Q: What are the two sequences?

A: The target, a bacterial polymerase nucleotidyl transferase domain-containing protein: MFERVIKLCETFAKYNVEYLFVGKYGAILYGYPGTTQDIDIFPKKSKINCKNIVKALSELGFYMDEVLEKEIIAGKDFIQMRGGPFPLDLVFAPDGIESFEDAKKRSKVVDNRFPCASIEDIIASKRAAKRQRDKEELPRLESFKDELQRNQ

The starting minibinder, 81 residues long: PSKPEQKKALLEQAAAILVKALREQGEEELAEAAKNQLGEYLKNMKLRAAFNFLAFMARQPVIPEDYREQILDLLRRVKAI

Modelled complex:
């Protein structure tokens, strides 16, 4: 998993894509115990950034057609990619986060490679989404956040 | 050895203690999951993630106090490097 996601990070950097890892995979990058099948990224919603995302995802081998390309360039709120090296979701409008620029200011580059939303933003987004599975996981994720803060 | 390699070695020792503690408490599935996730972090030099995982897991109630103290001592040594 990490090796394939490293290639995503390298390719996005090659095309100057601005994005943040969010969701459970973002928490796992910080050291949160658990597994996930999906990798969620929060990209900057701009025409230039979205066109660069199309180029990067095509190079990585994700399925791409004209309909999907137009949805990405428009920054549709949620796009589930197909056919690539791993399941990937583009989340252009995550609940609980007001803007990409604010999230980026709080973000961290984990291990000098993974641009991640702050753990606080990951939690805020899960809390705002109000999905049942997130409600069950939130207390543990809050405890993990407290541990990260203790070790700063 | 380099500083990252020194940190990795201490984190590997802490990981082994955590897995042993979980297995002795009958948490076989959790022990295997922890072993696998820590193994992936350490293989990929994700040393901060491995540290955070261990710090969080060591404080879980299922971990006996003597094992917790051993793990946390190793983590303090990692921070000192």
């Amino acid at each position: 998993m990490f090796e394939r996601v490293i290639k995503l990070c390298e390719t996005f950097a090659k095309y100057n894509v601005e994005y943040l890892f969010v969701g459970k995979y973002g928490a796992i990058l910080y050291g949160y115990p658990g597994t996930t099948q999906d990798i969620d990224i929060f990209p900057k919603k701009s025409k230039i950034n979205c066109k660069n995302i199309v180029k990067a995802l095509s190079e990585l081998g994700f399925y791409m057609d004209e309909v999907l390309e137009k949805e990405i360039i428009a920054g549709k709120d949620f796009i589930q990619m197909r056919g690539g090296p791993f399941p990937l979701d583009l989340v252009f409008a995550p609940d609980g986060i007001e803007s990409f620029e604010d999230a980026k200011k709080r973000s961290k580059v984990v291990d000098n490679r993974f641009p991640c939303a702050s753990i606080e933003d990951i939690i805020a987004s899960k809390r705002a989404a109000k999905r049942q599975r997130d409600k069950e996981e939130l207390p543990r994720l809050e405890s993990f956040k407290d541990e990260l803060q203790r070790n700063q | 050895p380099s500083k990252p390699e020194q940190k990795k070695a201490l984190l590997e020792q802490a990981a082994a203690i955590l897995v042993k503690a979980l297995r002795e408490q009958g948490e076989e599935e959790l022990a295997e999951a922890a072993k696998n996730q820590l193994g992936e972090y350490l293989k990929n030099m994700k040393l901060r993630a491995a540290f955070n995982f261990l710090a969080f897991m060591a404080r879980q109630p299922v971990i006996p106090e003597d094992y917790r103290e051993q793990i946390l001592d190793l983590l303090r040594r990692v921070k000192a490097i």

Q: Where do they meet?

A: Binder helices 2 and 3 and their connecting loop cover target F2, the I28–G34 stretch, D111–F114 and a helix carrying R140–N151. All structures and binding effects here are model predictions, with no assay behind them.

Q: Binder F53, in helix 3, rests on target G31 and P33. What does F53V do?

A: It is predicted to bind far worse. No reliable binding pose emerges, so there are no contacts to explain why.

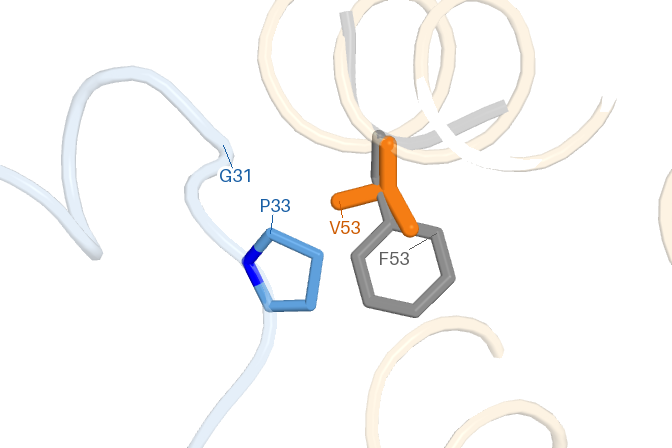
F53V beside target G31 and P33, with the old side chain gray, the new one orange and target residues blue. Each close-up shows one of several predicted models, with close polar atoms joined by dashes; the description keeps to bonds found in a majority of the models.

Q: Binder Q37, in helix 2, touches target P33 and hydrogen-bonds to the backbone of Y32 and G34. How does Q37Y fare?

A: The calculation strongly disfavors it. Tyrosine keeps the G34 bond and reaches target M1 and T35, but loses Y32 and P33. Glutamine's slim amide, both donor and acceptor, probably fits this backbone better.

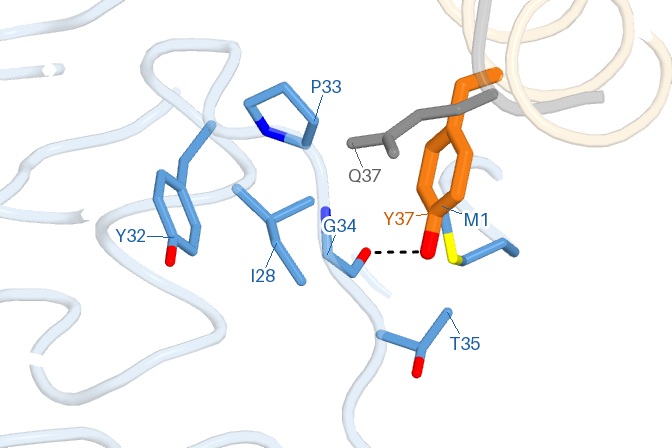
Q37Y with target M1, I28 and Y32–T35.

Q: Binder K79, in helix 4, only grazes target N151. And K79R?

A: It ranks about level with the start. Arginine keeps the charge and is just as peripheral.

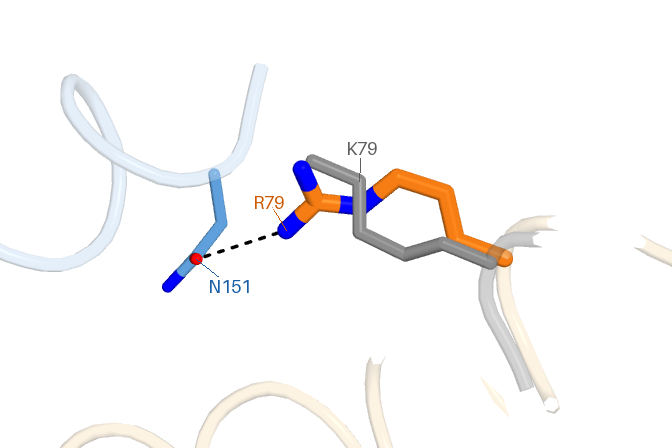
K79R with target N151.

Q: Binder Y41, in helix 2, contacts target F2 and G31 and hydrogen-bonds to the I28 backbone. What about Y41F?

A: It is predicted to stabilize the complex and becomes the current lead. The ring retains only G31, while binder N44 and A49 gain backbone hydrogen bonds to target R113 and D111, respectively. Removing the hydroxyl may let the neighboring segment settle closer.

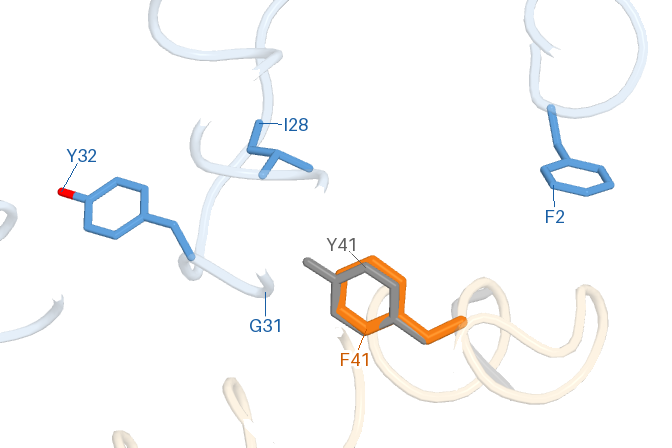
Y41F with target F2, I28, G31 and Y32.

Q: With Y41F carried forward, binder F53 still lies on target G31 and P33. What does F53Y change?

A: Predicted affinity hardly moves. Tyrosine covers the same residues, and its hydroxyl seems to be simply accommodated.

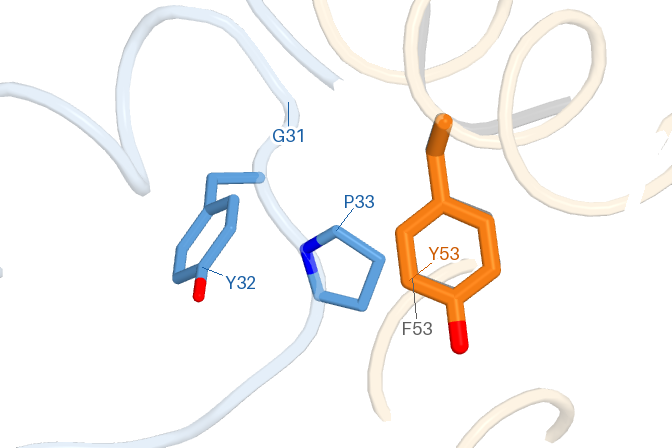
F53Y with target G31, Y32 and P33.

Q: And F53V in the current lead, replacing that same ring over target G31 and P33?

A: It ranks far lower. Valine touches only G31, and binder N44 loses its bond to target R113. A short side chain branched next to the backbone may sit poorly here, and is generally less comfortable in helices.

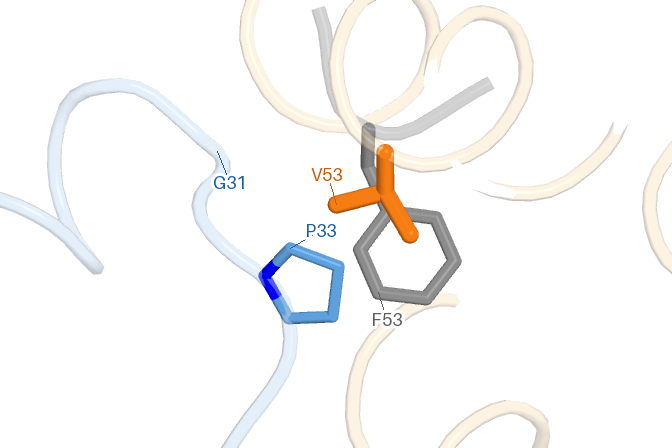
F53V with target G31 and P33.

Q: Binder F56, in helix 3, nestles among target P33, S143, F144 and E147. What happens with F56A?

A: It is expected to reduce affinity sharply. Alanine reaches only P33 and F144, and binder N44, L47 and R48 lose backbone bonds to target R113 or D111. The ring probably fills a space between the target's loop and helix that a methyl cannot.

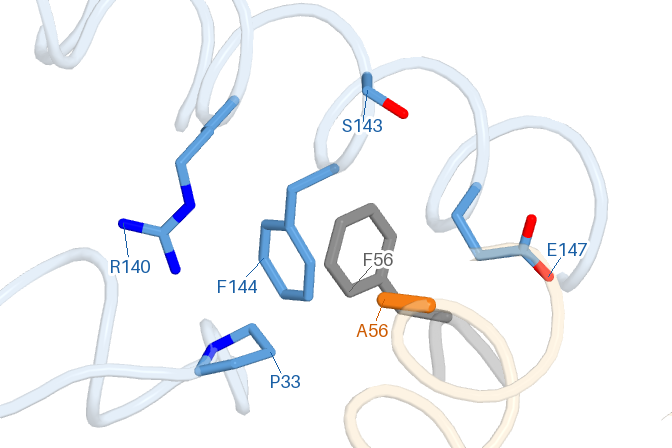
F56A with target P33, R140, S143, F144 and E147.

Q: Binder K46, in the loop, lies against target F2 and F114. How does K46M do?

A: The calculation favors it, so the current lead is now Y41F+K46M. Methionine keeps both partners, while binder F41 gains target F2 and I28. It likely offers these aromatic rings a flexible, greasy chain without the cost of partly burying a charge.

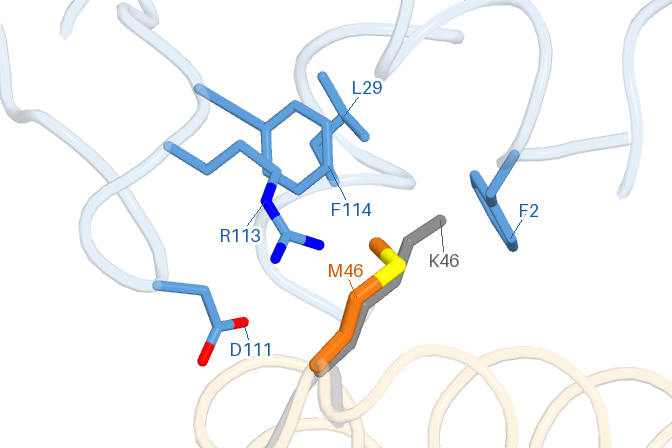
K46M with target F2, L29, D111, R113 and F114.

Q: What about F53M, swapping the binder's ring on target G31 and P33 for a flexible chain?

A: It ranks alongside the current lead. Methionine keeps both contacts, suggesting that aromaticity is optional.

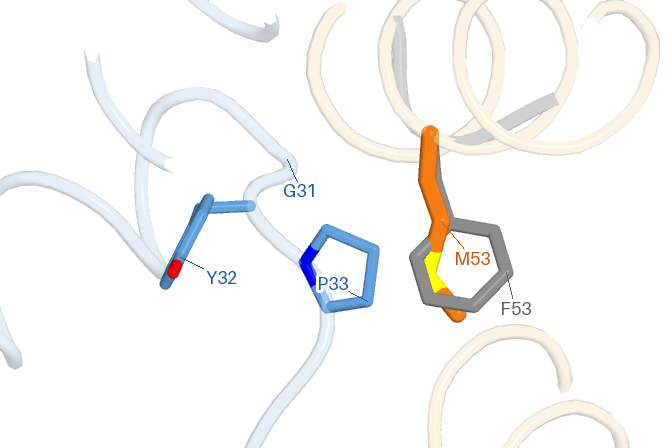
F53M with target G31, Y32 and P33.

Q: Binder M45, in the loop, just brushes target D111. And M45Q?

A: The calculation is essentially indifferent. Glutamine is equally remote, so polarity probably matters little here.

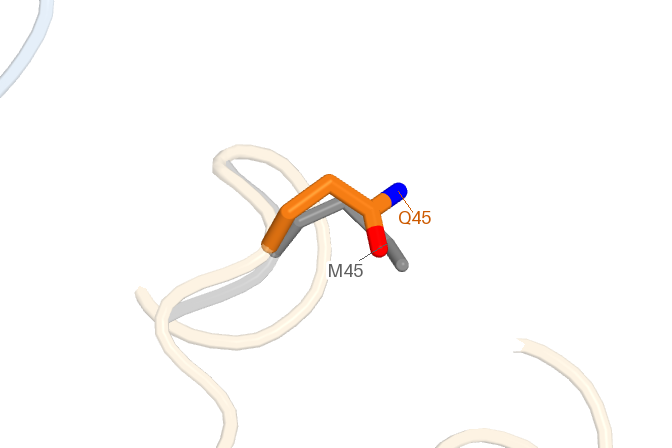
M45Q, with no target residue close enough to be drawn.

Q: F53N puts a small polar residue where the binder's ring meets target G31 and P33. What follows?

A: It is predicted to bind about as well. Asparagine loses P33 but touches G31 and hydrogen-bonds to its backbone, which may compensate. Losing P33 alone therefore cannot explain valine's result.

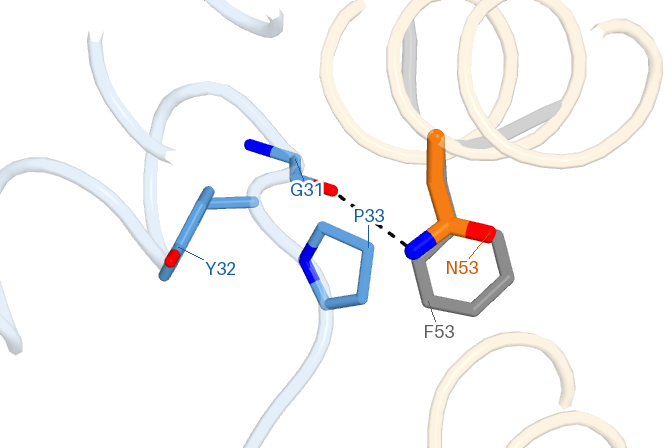
F53N with target G31, Y32 and P33.

Q: Binder A49, in helix 3, hydrogen-bonds through its backbone to target D111. What does A49K do?

A: It is predicted to destabilize the complex greatly. Lysine forms a salt bridge with D111, bonds to the target's L29 backbone and touches F2, L29 and F114. Yet its own backbone bond disappears, and binder Q37, F41 and N44 lose packing contacts. A long, charged chain probably crowds this largely nonpolar spot.

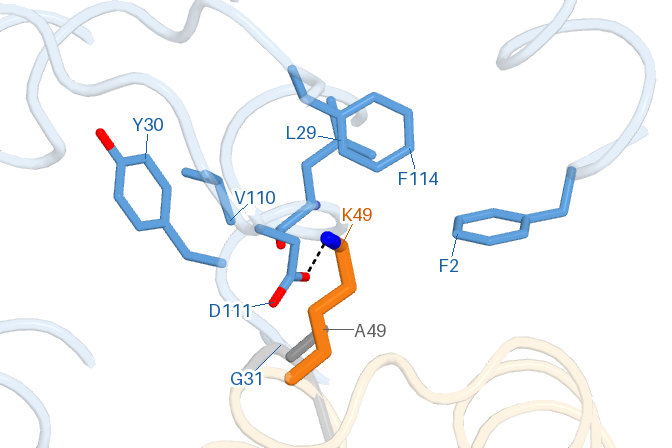
A49K with target F2, L29–G31, V110, D111 and F114.

Q: Binder K43, in helix 2, forms a salt bridge with target E3. What about K43E?

A: Little change in affinity is expected. Glutamate makes no lasting target contact. The bridge may be worth little because water competes for both charges.

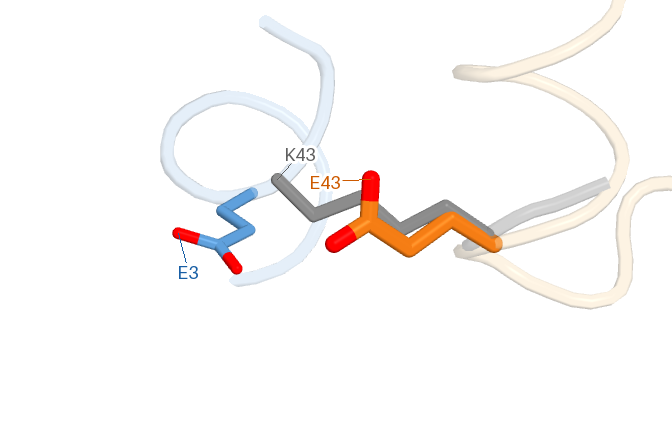
K43E with target E3.

Q: Binder F41 now contacts target F2, I28 and G31. How does F41I compare?

A: It ranks about the same. Isoleucine touches only F2, so a nonpolar side chain may suffice without a ring.

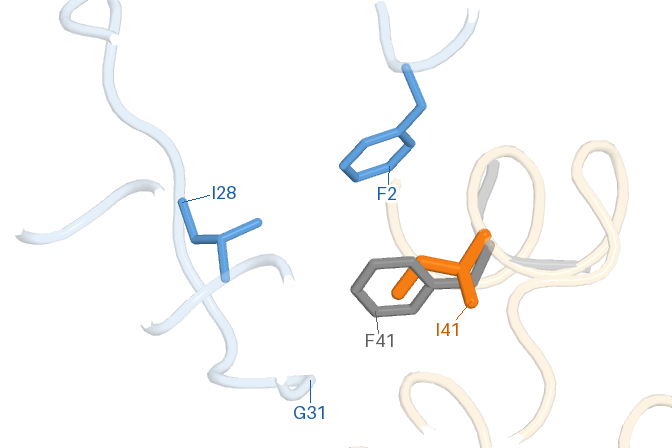
F41I with target F2, I28 and G31.

Q: Binder R59, in helix 3, forms a salt bridge with target E147 and lies against the like-charged R150. And R59L?

A: It is neither favored nor disfavored by the calculation. Leucine still touches E147, and losing an attraction and a repulsion together may roughly cancel.

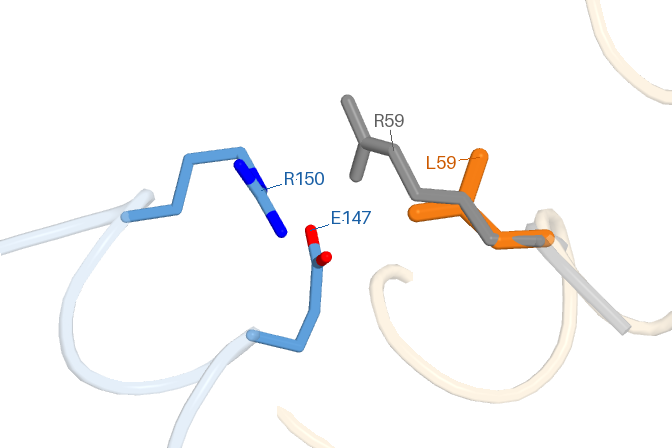
R59L with target E147 and R150.

Q: F53W enlarges the binder's ring over target G31 and P33. What is the effect?

A: Predicted binding stays much the same. Tryptophan keeps both contacts without adding any, so there seems to be room for bulk but no reward.

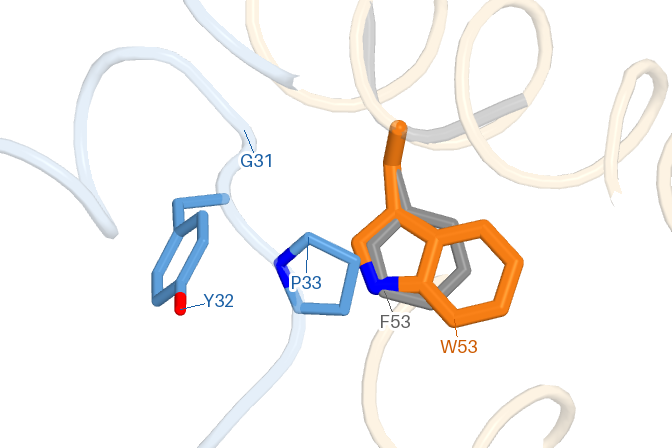
F53W with target G31, Y32 and P33.

Q: Binder R48, in helix 3, makes a backbone hydrogen bond to target D111. What does R48E bring?

A: The rank barely shifts. Glutamate keeps that bond and adds a salt bridge to target K108, contact with V110 and a bond to the D111 backbone. Repulsion from D111's nearby charge may offset these gains.

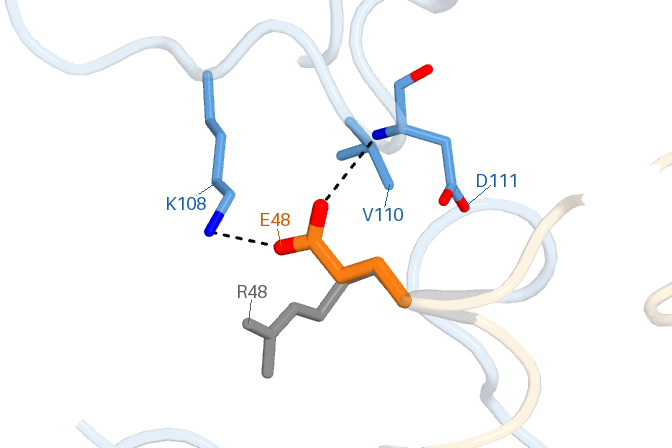
R48E with target K108, V110 and D111.

Q: Binder F51, in helix 3, leans on target N151. And F51T?

A: Expected affinity is about unchanged. Threonine has no persistent target contact, suggesting the ring contributes little.

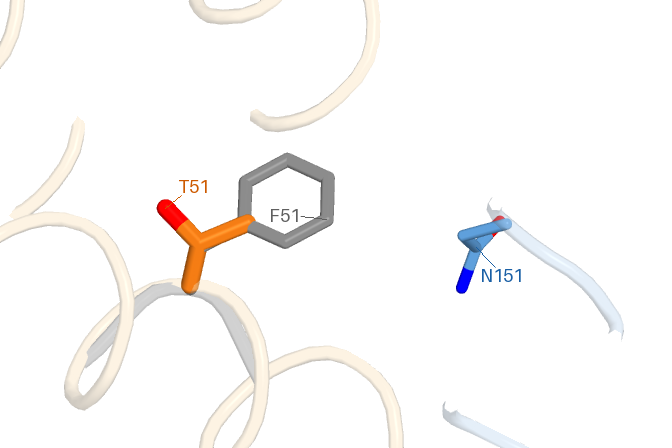
F51T with target N151.

Q: Which design is best overall?

A: Y41F+K46M, which ranks far higher than the start and has a confidently predicted interface.

Its sequence: PSKPEQKKALLEQAAAILVKALREQGEEELAEAAKNQLGEFLKNMMLRAAFNFLAFMARQPVIPEDYREQILDLLRRVKAI

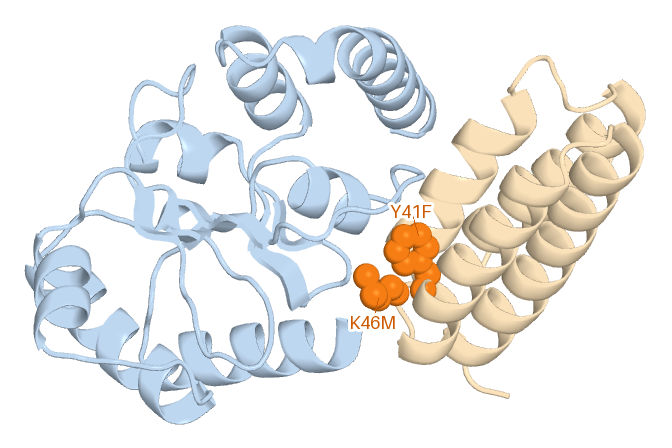
The final complex, with the target pale blue, the binder pale orange and side chains that differ from the start as orange spheres.

Q: So what does this target want from a binder?

A: The predictions favor nonpolar side chains around target F2: phenylalanine or isoleucine at binder 41, and methionine over lysine at 46, beside target F114. They favor keeping binder Q37 against the target's Y32–G34 backbone, a large ring at binder 56 between target P33 and F144, and a small residue at binder 49, where helix 3's backbone meets target D111.

Binder 53 accepts aromatic rings, methionine or asparagine over target G31, while 43, 45, 48, 51, 59 and 79 each tolerate the one mutation tried. The calculations argue against valine at 53, tyrosine at 37, lysine at 49 and alanine at 56. Neither a new salt bridge nor a longer list of contacts is enough to raise predicted affinity.